A binder to this site on the carboxymuconolactone decarboxylase-like domain-containing protein from Nocardia faced a mixed chemical problem. The helices and loops there carried many acidic side chains alongside arginines and exposed rings, and covering such a surface meant compensating for the water stripped from its charged groups. Substitutions in a nanobody (VHH) were examined against this site, each candidate being built on the best design so far. All structures and outcomes were computed predictions, with no measured affinities behind them.

Target sequence: MWLGAVESGHDRVARTVLGGIRRSSRMEPPAVLKLLFYRHRFFGTPLSDMFQQSLRGPSFWTVAEREIFATATSEANECPFCYSAHHAIAGAYIDIGVVDRALTDNGDSPMRPEAQAMIEFLRRMTRDPDGLTPADADKVRQAGVSDEAFEEAVWVGTFFNVINRMLNTFGAPALDERGSRVGARFIKSFGYRVPAPIRLFSRGT

Starting nanobody: QLQLVESGGGLVQAGGSMRLSCAASRNIENDRMGWHRQAPGKQRELVAKIMFTVTYYADSVKGRFTISRDNTKNTVYLQMNSLKVEDTAVYYCAAVDMRYGITYWGQGTQVTVSS

Folding the sequences together gives this model.
């Protein structure tokens, strides 16, 4: 990553946790962890809690659908790290061919009409936010999406617009096949919250 | 505008190999690049795609076809091995400009696999 502080400017608890991950995985920690742990009180811990709630909390949308929303948003932002990561995470919950067909503009989407309409909305929200009108939201409602479900998916798209910009700003590279597979298994097993040592040292601002 | 020009098609015997190339008129590093095919009397189908480091293959071609790209040459390749008669189709290069959601198509190149 382009900013040295994000690579190595961590506080003691973050350095310890990153060192533990480095030793136990025998891999360099992925760029997103270095970013989230750098300013974990201000940014990393609050954002990871919002990811956990929006991507794994109670929702009209399945886990796979929300990971596809994240992947579509990341693709529209041209975020190599987030696209490779969330493509792989989605594939841990649903057949990867379904993920790729849902994201292909001219393919037959296997997604339910509600989800496909929401994917198209999140793409438009990401590509051309200034051009959004009430008619864009009406298309989603006409596909059968309630106001509550719409809001839930918009939160996913919004938080991914945030992290896409941060990772692109610092030049986070795409994950390779091994990195994306390992990351997908980790997220499936443990979710999005930062590790407990980081979280405890982020409380009580 | 993006222009795409396919090359490398032609006649090949079953079991043979062929490589298709698609030259783009600009840098394609951030585009979703893909190969589609249309056999006579059938609808166009996705064969392979690449976005950053992530590749996808249709089940009918997994293990036989490989998509790759050379961003320094603005070129995408489809390596086709162990070709079958049912691989006979017009093959189209596609690029999706992810910033605008616009799909660009090449003119297509015929691949004919003889028994």
């Amino acid at each position: 990553m382009w900013l040295g502080a994000v690579e190595s400017g961590h506080d003691r608890v973050a350095r310890t946790v990153l060192g533990g991950i480095r030793r136990s995985s025998r891999m360099e920690p992925p760029a997103v962890l270095k970013l989230l742990f750098y300013r974990h009180r201000f940014f990393g811990t609050p954002l990871s809690d919002m990811f956990q709630q929006s991507l794994r909390g109670p929702s009209f949308w399945t886990v796979a659908e929300r990971e596809i929303f994240a992947t579509a948003t990341s693709e529209a932002n041209e975020c190599p790290f987030c696209y490779s990561a969330h493509h792989a995470i989605a594939g841990a919950y649903i057949d990867i061919g379904v993920v790729d067909r849902a994201l292909t503009d001219n393919g037959d989407s296997p997604m339910r009409p509600e989800a496909q309409a929401m994917i198209e909305f999140l793409r438009r929200m990401t590509r051309d936010p200034d051009g959004l009108t009430p008619a864009d939201a009406d298309k989603v409602r006409q596909a059968g999406v309630s106001d509550e479900a719409f809001e839930e998916a918009v939160w996913v798209g919004t938080f991914f617009n945030v992290i896409n910009r941060m990772l692109n700003t610092f030049g986070a590279p795409a994950l390779d096949e091994r990195g994306s597979r390992v990351g997908a298994r980790f997220i499936k097993s443990f979710g999005y919250r930062v590790p407990a040592p980081i979280r405890l040292f982020s409380r009580g601002t | 505008q993006l222009q795409l020009v396919e090359s490398g098609g032609g006649l090949v015997q079953a079991g043979g190999s062929m490589r298709l190339s698609c030259a783009a008129s600009r840098n394609i590093e951030n585009d979703r690049m893909g190969w589609h095919r249309q056999a006579p009397g059938k609808q166009r189908e996705l064969v392979a795609k690449i976005m950053f480091t992530v590749t996808y293959y249709a089940d009918s071609v997994k293990g036989r076809f490989t998509i790759s790209r050379d961003n320094t040459k603005n070129t995408v390749y489809l390596q086709m091995n162990s070709l079958k008669v049912e691989d006979t189709a017009v093959y189209y290069c596609a690029a999706v400009d992810m910033r605008y959601g616009i799909t660009y198509w090449g003119q297509g190149t015929q691949v004919t696999v003889s028994s």

Residues were numbered sequentially along each chain, not by an antibody scheme. In the starting model, the nanobody's CDR2 residues M51, F52 and V54 gathered around target Y83. Binder R32 formed salt bridges with target E75 and D105, and binder K49 formed one with target D100.

M51Q, in CDR2, was predicted to be deleterious. The methionine had rested against target E75 and Y83, whereas the glutamine candidate could not be placed reliably. A polar amide was probably a poor replacement for a thioether beside the tyrosine ring, and M51 was kept.

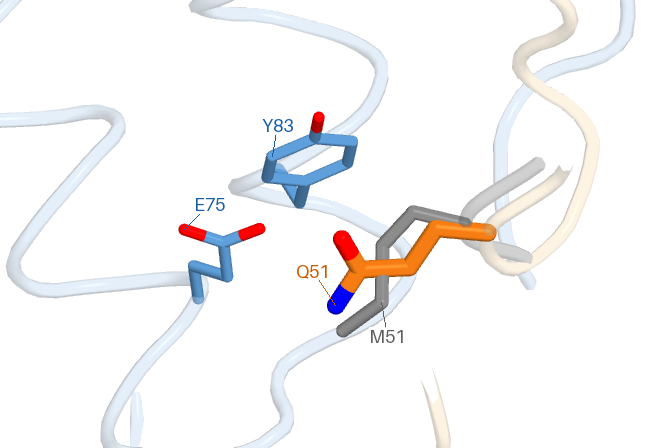
M51Q is shown near target E75 and Y83, with the old side chain in gray, the new one in orange and target residues in blue. Only one of the repeated predictions is pictured each time, with dashes for its possible hydrogen bonds; a bond that most other predictions lack is treated as absent in the text.

The candidate F52D+V96T was also predicted to be deleterious and was dropped. Binder F52 had covered target E78, C79, P80 and Y83, while V96 in CDR3 only grazed target D105. No dependable binding mode emerged for the pair. Aspartate would both remove the ring and bring negative charge near target E78, although this candidate alone could not separate the two substitutions.

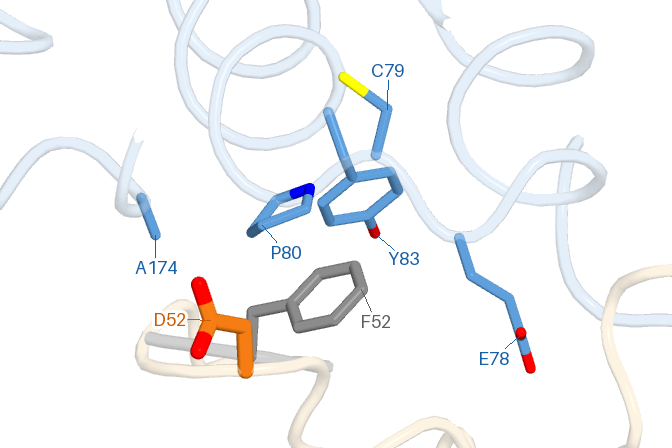
F52D is laid onto the earlier design's pose, beside target E78, C79, P80, Y83 and A174.

V96T alone was predicted to be beneficial, and this candidate became the best design so far. The threonine made no persistent target contact, and binder K49 lost its hydrogen bonds to target T104 and the D100 backbone, so the contacts did not explain the gain. The result did point to F52D as the harmful member of the preceding pair.

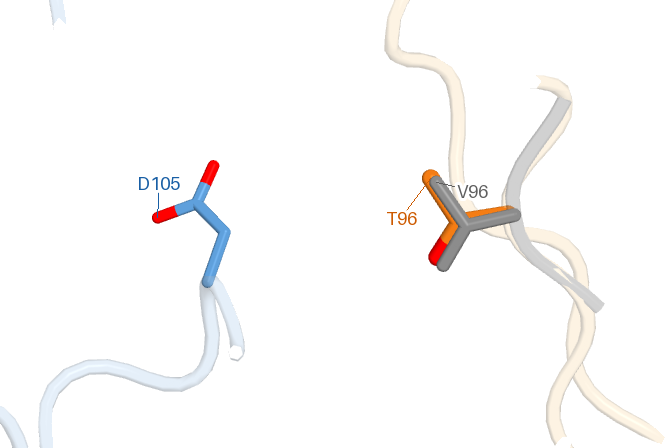
V96T is shown with target D105.

For V54L+M98F, the predicted effect was strongly deleterious. Binder V54 had fitted against target Y83, S84 and H87, and M98 in CDR3 had lain on target E75 and E78 while its backbone hydrogen-bonded to target R127. The candidate lacked a well-defined pose and was discarded. Either bulkier side chain might have crowded the interface.

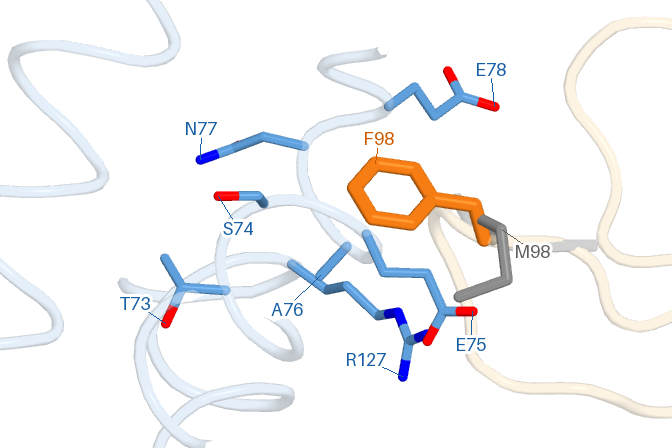
M98F is superimposed on the earlier design's pose, with target T73 through E78 and R127.

R32K+F52D was likewise predicted to be strongly deleterious and was not retained. Binder R32, in CDR1, had paired with target E75 and hydrogen-bonded to the backbone of target L103, but the new complex could not be modelled with confidence. Lysine might not reproduce the several hydrogen bonds of a guanidinium group, though the simultaneous loss of the F52 ring left its share uncertain.

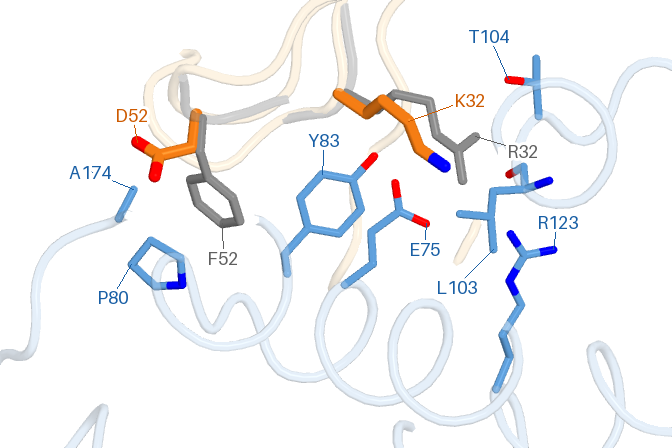
R32K and F52D are laid onto the earlier design's pose, with target residues including E75, P80, Y83 and L103.

A deleterious effect was predicted for G101A, in CDR3, so the glycine stayed. The added methyl group turned a marginal contact with target R127 into direct packing, and binder K49 regained its hydrogen bond to the target D100 backbone. These added contacts did not account for the decline; the loop may have needed the backbone freedom of glycine.

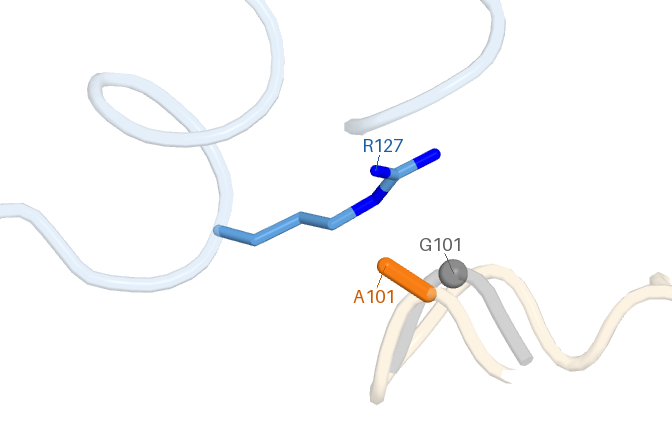
G101A is shown with target R127.

The combination V54Y+G101W was predicted to be highly deleterious and was set aside. Large rings replaced the valine beside target Y83, S84 and H87 and the glycine beside target R127, and no reliable pose remained. Crowding was a plausible cause, consistent with the other enlargements at these positions, but neither substitution was isolated.

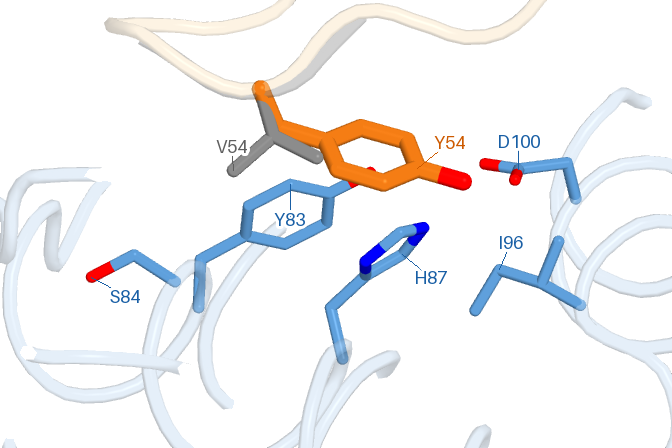
V54Y is overlaid on the earlier design's pose, with target Y83, S84, H87, I96 and D100.

F52N by itself was predicted to be strongly deleterious, and the phenylalanine was kept. Without the ring that had spanned target E78, C79, P80 and Y83, the nanobody's placement became uncertain. Because asparagine carried no charge, repulsion alone could not explain the losses at this position. Removal of a broad nonpolar face from the target's proline and tyrosine was the likelier common cause.

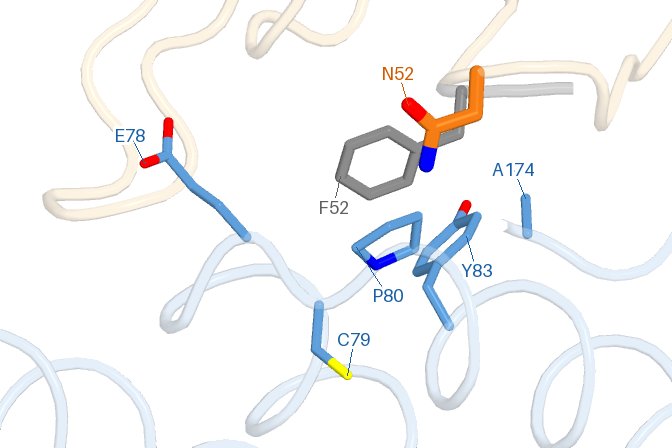
F52N is laid onto the earlier design's pose, near target E78, C79, P80, Y83 and A174.

In CDR1, N30V+R32G was predicted to be severely deleterious and was rejected. Binder N30 had leaned on target E78, and R32 had linked target E75 to the L103 backbone; the candidate gave no trustworthy pose. Glycine could supply neither of the arginine's side-chain interactions, which suggested a cause without excluding a cost from the valine.

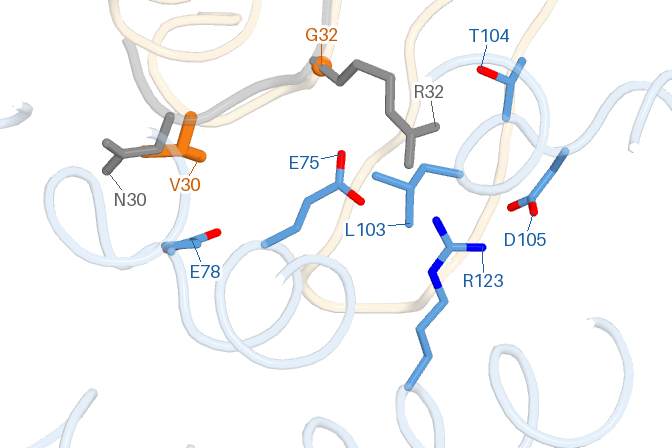
N30V and R32G are shown with target E75, E78, L103, T104, D105 and R123.

M98P was predicted to be beneficial and was carried forward with V96T. Proline preserved the packing on target E75 and E78 and the backbone hydrogen bond to target R127. Around it, binder N30 gained a hydrogen bond to target E78, binder R99 settled against the same glutamate, and binder K49 again bonded to the target D100 backbone. The proline ring may have held CDR3 in a shape suited to the site.

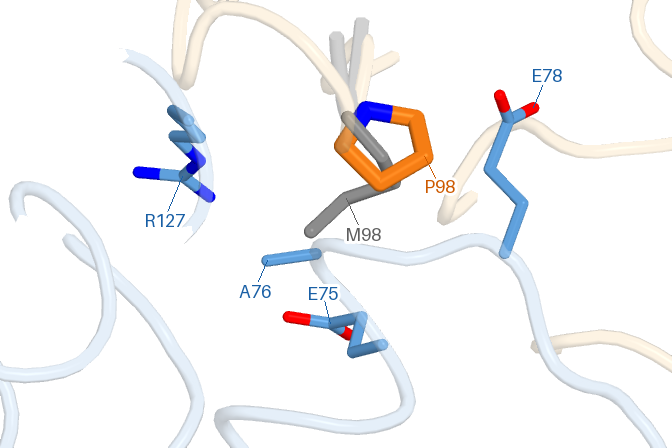
M98P is shown with target E75, A76, E78 and R127.

The prediction for N30K+D97R was beneficial, and both substitutions entered the best design so far. Binder D97 had made no steady contact and, in the starting model, had placed a like charge near target E78. Arginine instead packed against that glutamate and formed a salt bridge, while binder K30 kept the packing but not the hydrogen bond of N30. Binder R99 gained hydrogen bonds to target E78 and the N77 backbone. Binder K49 traded its packing and backbone bond at target D100 for a hydrogen bond to target Y83, and binder L46 left target T104. Better charge complementarity probably contributed, but the credit could not be divided between the substitutions.

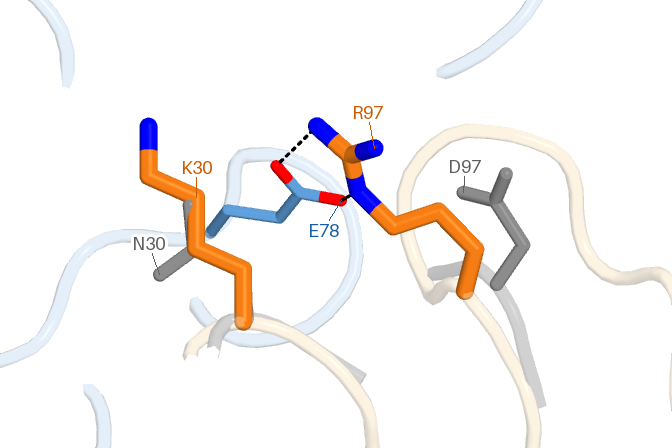
N30K and D97R are shown around target E78.

F52Y+Y56G, in CDR2, was predicted to be beneficial and was adopted. The new tyrosine stayed on target P80 and Y83, exchanging E78 and C79 for A174, which binder T53 ceased to touch. Binder Y56 had lain over target G97 and D100, whereas glycine only brushed D100. Binder L46 and K49 now packed on that aspartate, and K49 gained a hydrogen bond to target H87. Removing the bulky ring at position 56 may have let these neighbours approach more closely.

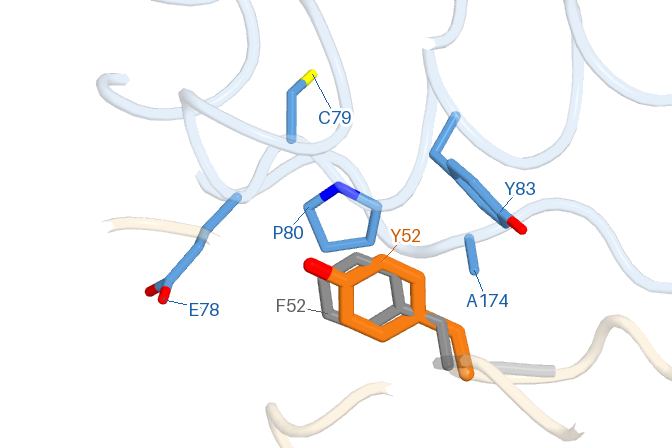
F52Y is shown with target E78, C79, P80, Y83 and A174.

Y52W was predicted to be neutral, so the tyrosine remained. Tryptophan kept the contacts with target P80 and Y83 and reached E78 and C79 in place of A174. The position apparently accommodated a larger aromatic group without profiting from it.

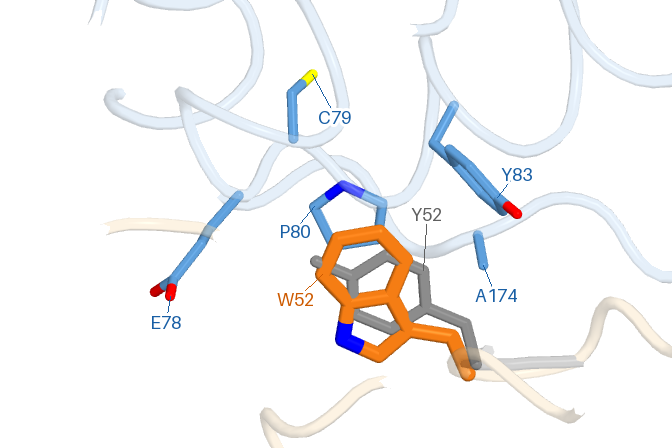
Y52W is shown beside target E78, C79, P80, Y83 and A174.

The reversion Y52F also had a neutral predicted effect and was not taken up. Phenylalanine returned to target E78, C79, P80 and Y83, and binder T53 lost its hydrogen bond to the backbone of target L175. The tyrosine hydroxyl therefore appeared dispensable, which implied that Y56G had supplied most of the gain from F52Y+Y56G.

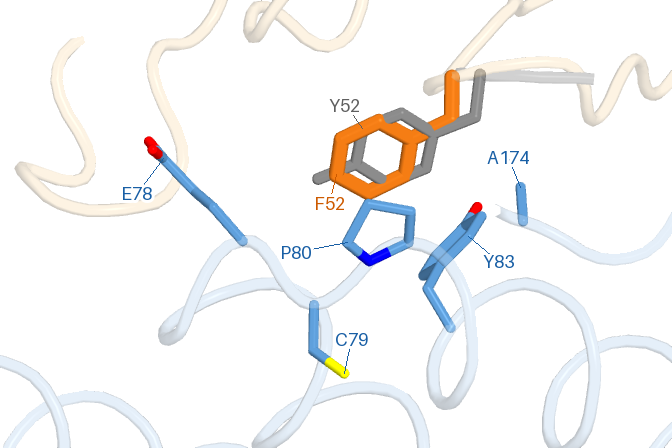
Y52F is shown near target E78, C79, P80, Y83 and A174.

P98G was predicted to be deleterious, and the proline was retained. Glycine maintained the backbone hydrogen bond to target R127 but gave up the packing on target E75 and E78, and a new contact between binder M51 and target E75 did not compensate. The value of proline thus probably lay in its ring, through packing, rigidity or both.

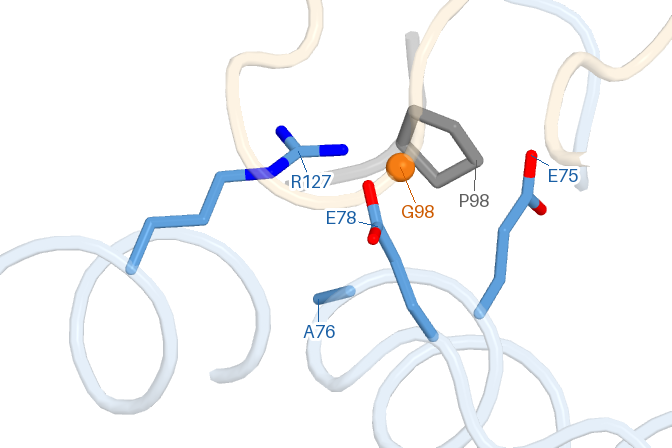
P98G is shown with target E75, A76, E78 and R127.

With Y52L+G56E, the predicted effect was strongly deleterious, and neither substitution was kept. Binder Y52 had rested on target P80, Y83 and A174, and G56 had sat just within reach of target D100; the candidate could not be positioned with confidence. Leucine lacked a flat aromatic face, and glutamate would bring bulk and like charge toward the aspartate. Either or both could have been responsible.

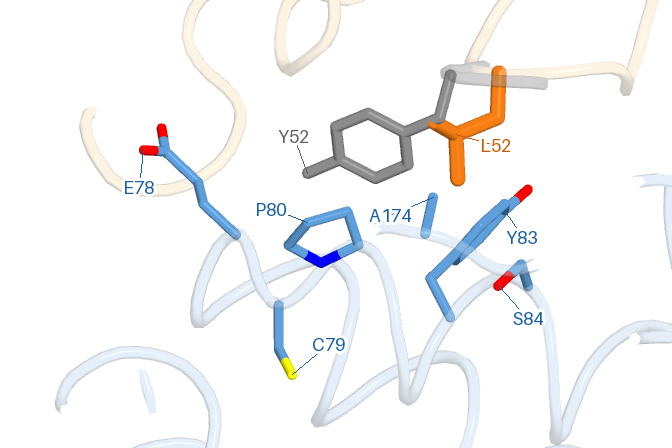
Y52L is laid onto the earlier design's pose, with target E78, C79, P80, Y83, S84 and A174.

The best design overall carried N30K+F52Y+Y56G+V96T+D97R+M98P. It was predicted to be far better than the starting nanobody, and its interface was modelled with confidence.

Final nanobody: QLQLVESGGGLVQAGGSMRLSCAASRNIEKDRMGWHRQAPGKQRELVAKIMYTVTGYADSVKGRFTISRDNTKNTVYLQMNSLKVEDTAVYYCAATRPRYGITYWGQGTQVTVSS

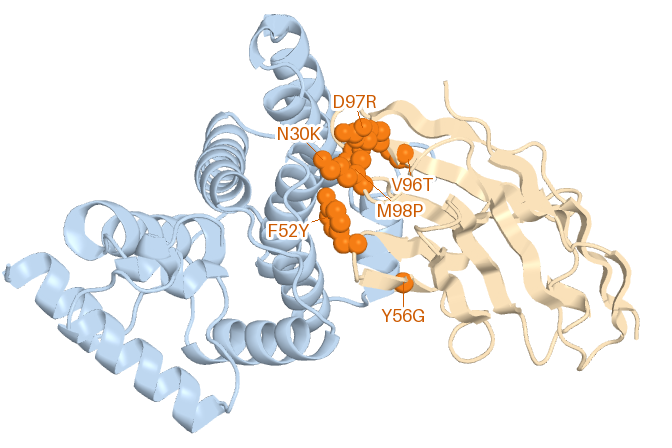
The whole final complex is shown with the target in pale blue, the binder in pale orange and the side chains that differ from the start as orange spheres.

Taken together, the predictions favored an aromatic ring at binder position 52 against target P80 and Y83, with phenylalanine, tyrosine and tryptophan about equivalent. Nonpolar M51 and compact V54 completed the binder's patch around target Y83. Around this patch, the favored design matched target carboxylates with basic binder residues: R32 with target E75 and D105, K49 with target D100, and R97 and R99 with target E78. The predictions also favored proline at binder position 98, glycine at 56 and 101, and, for reasons the contacts left open, threonine at 96.

The predictions weighed against small polar or acidic residues at binder position 52, glutamine at 51, glycine at 98 and added bulk at 101. Replacing binder R32, enlarging V54 or placing an acid at 56 also appeared best avoided, although each of these was examined only alongside another substitution.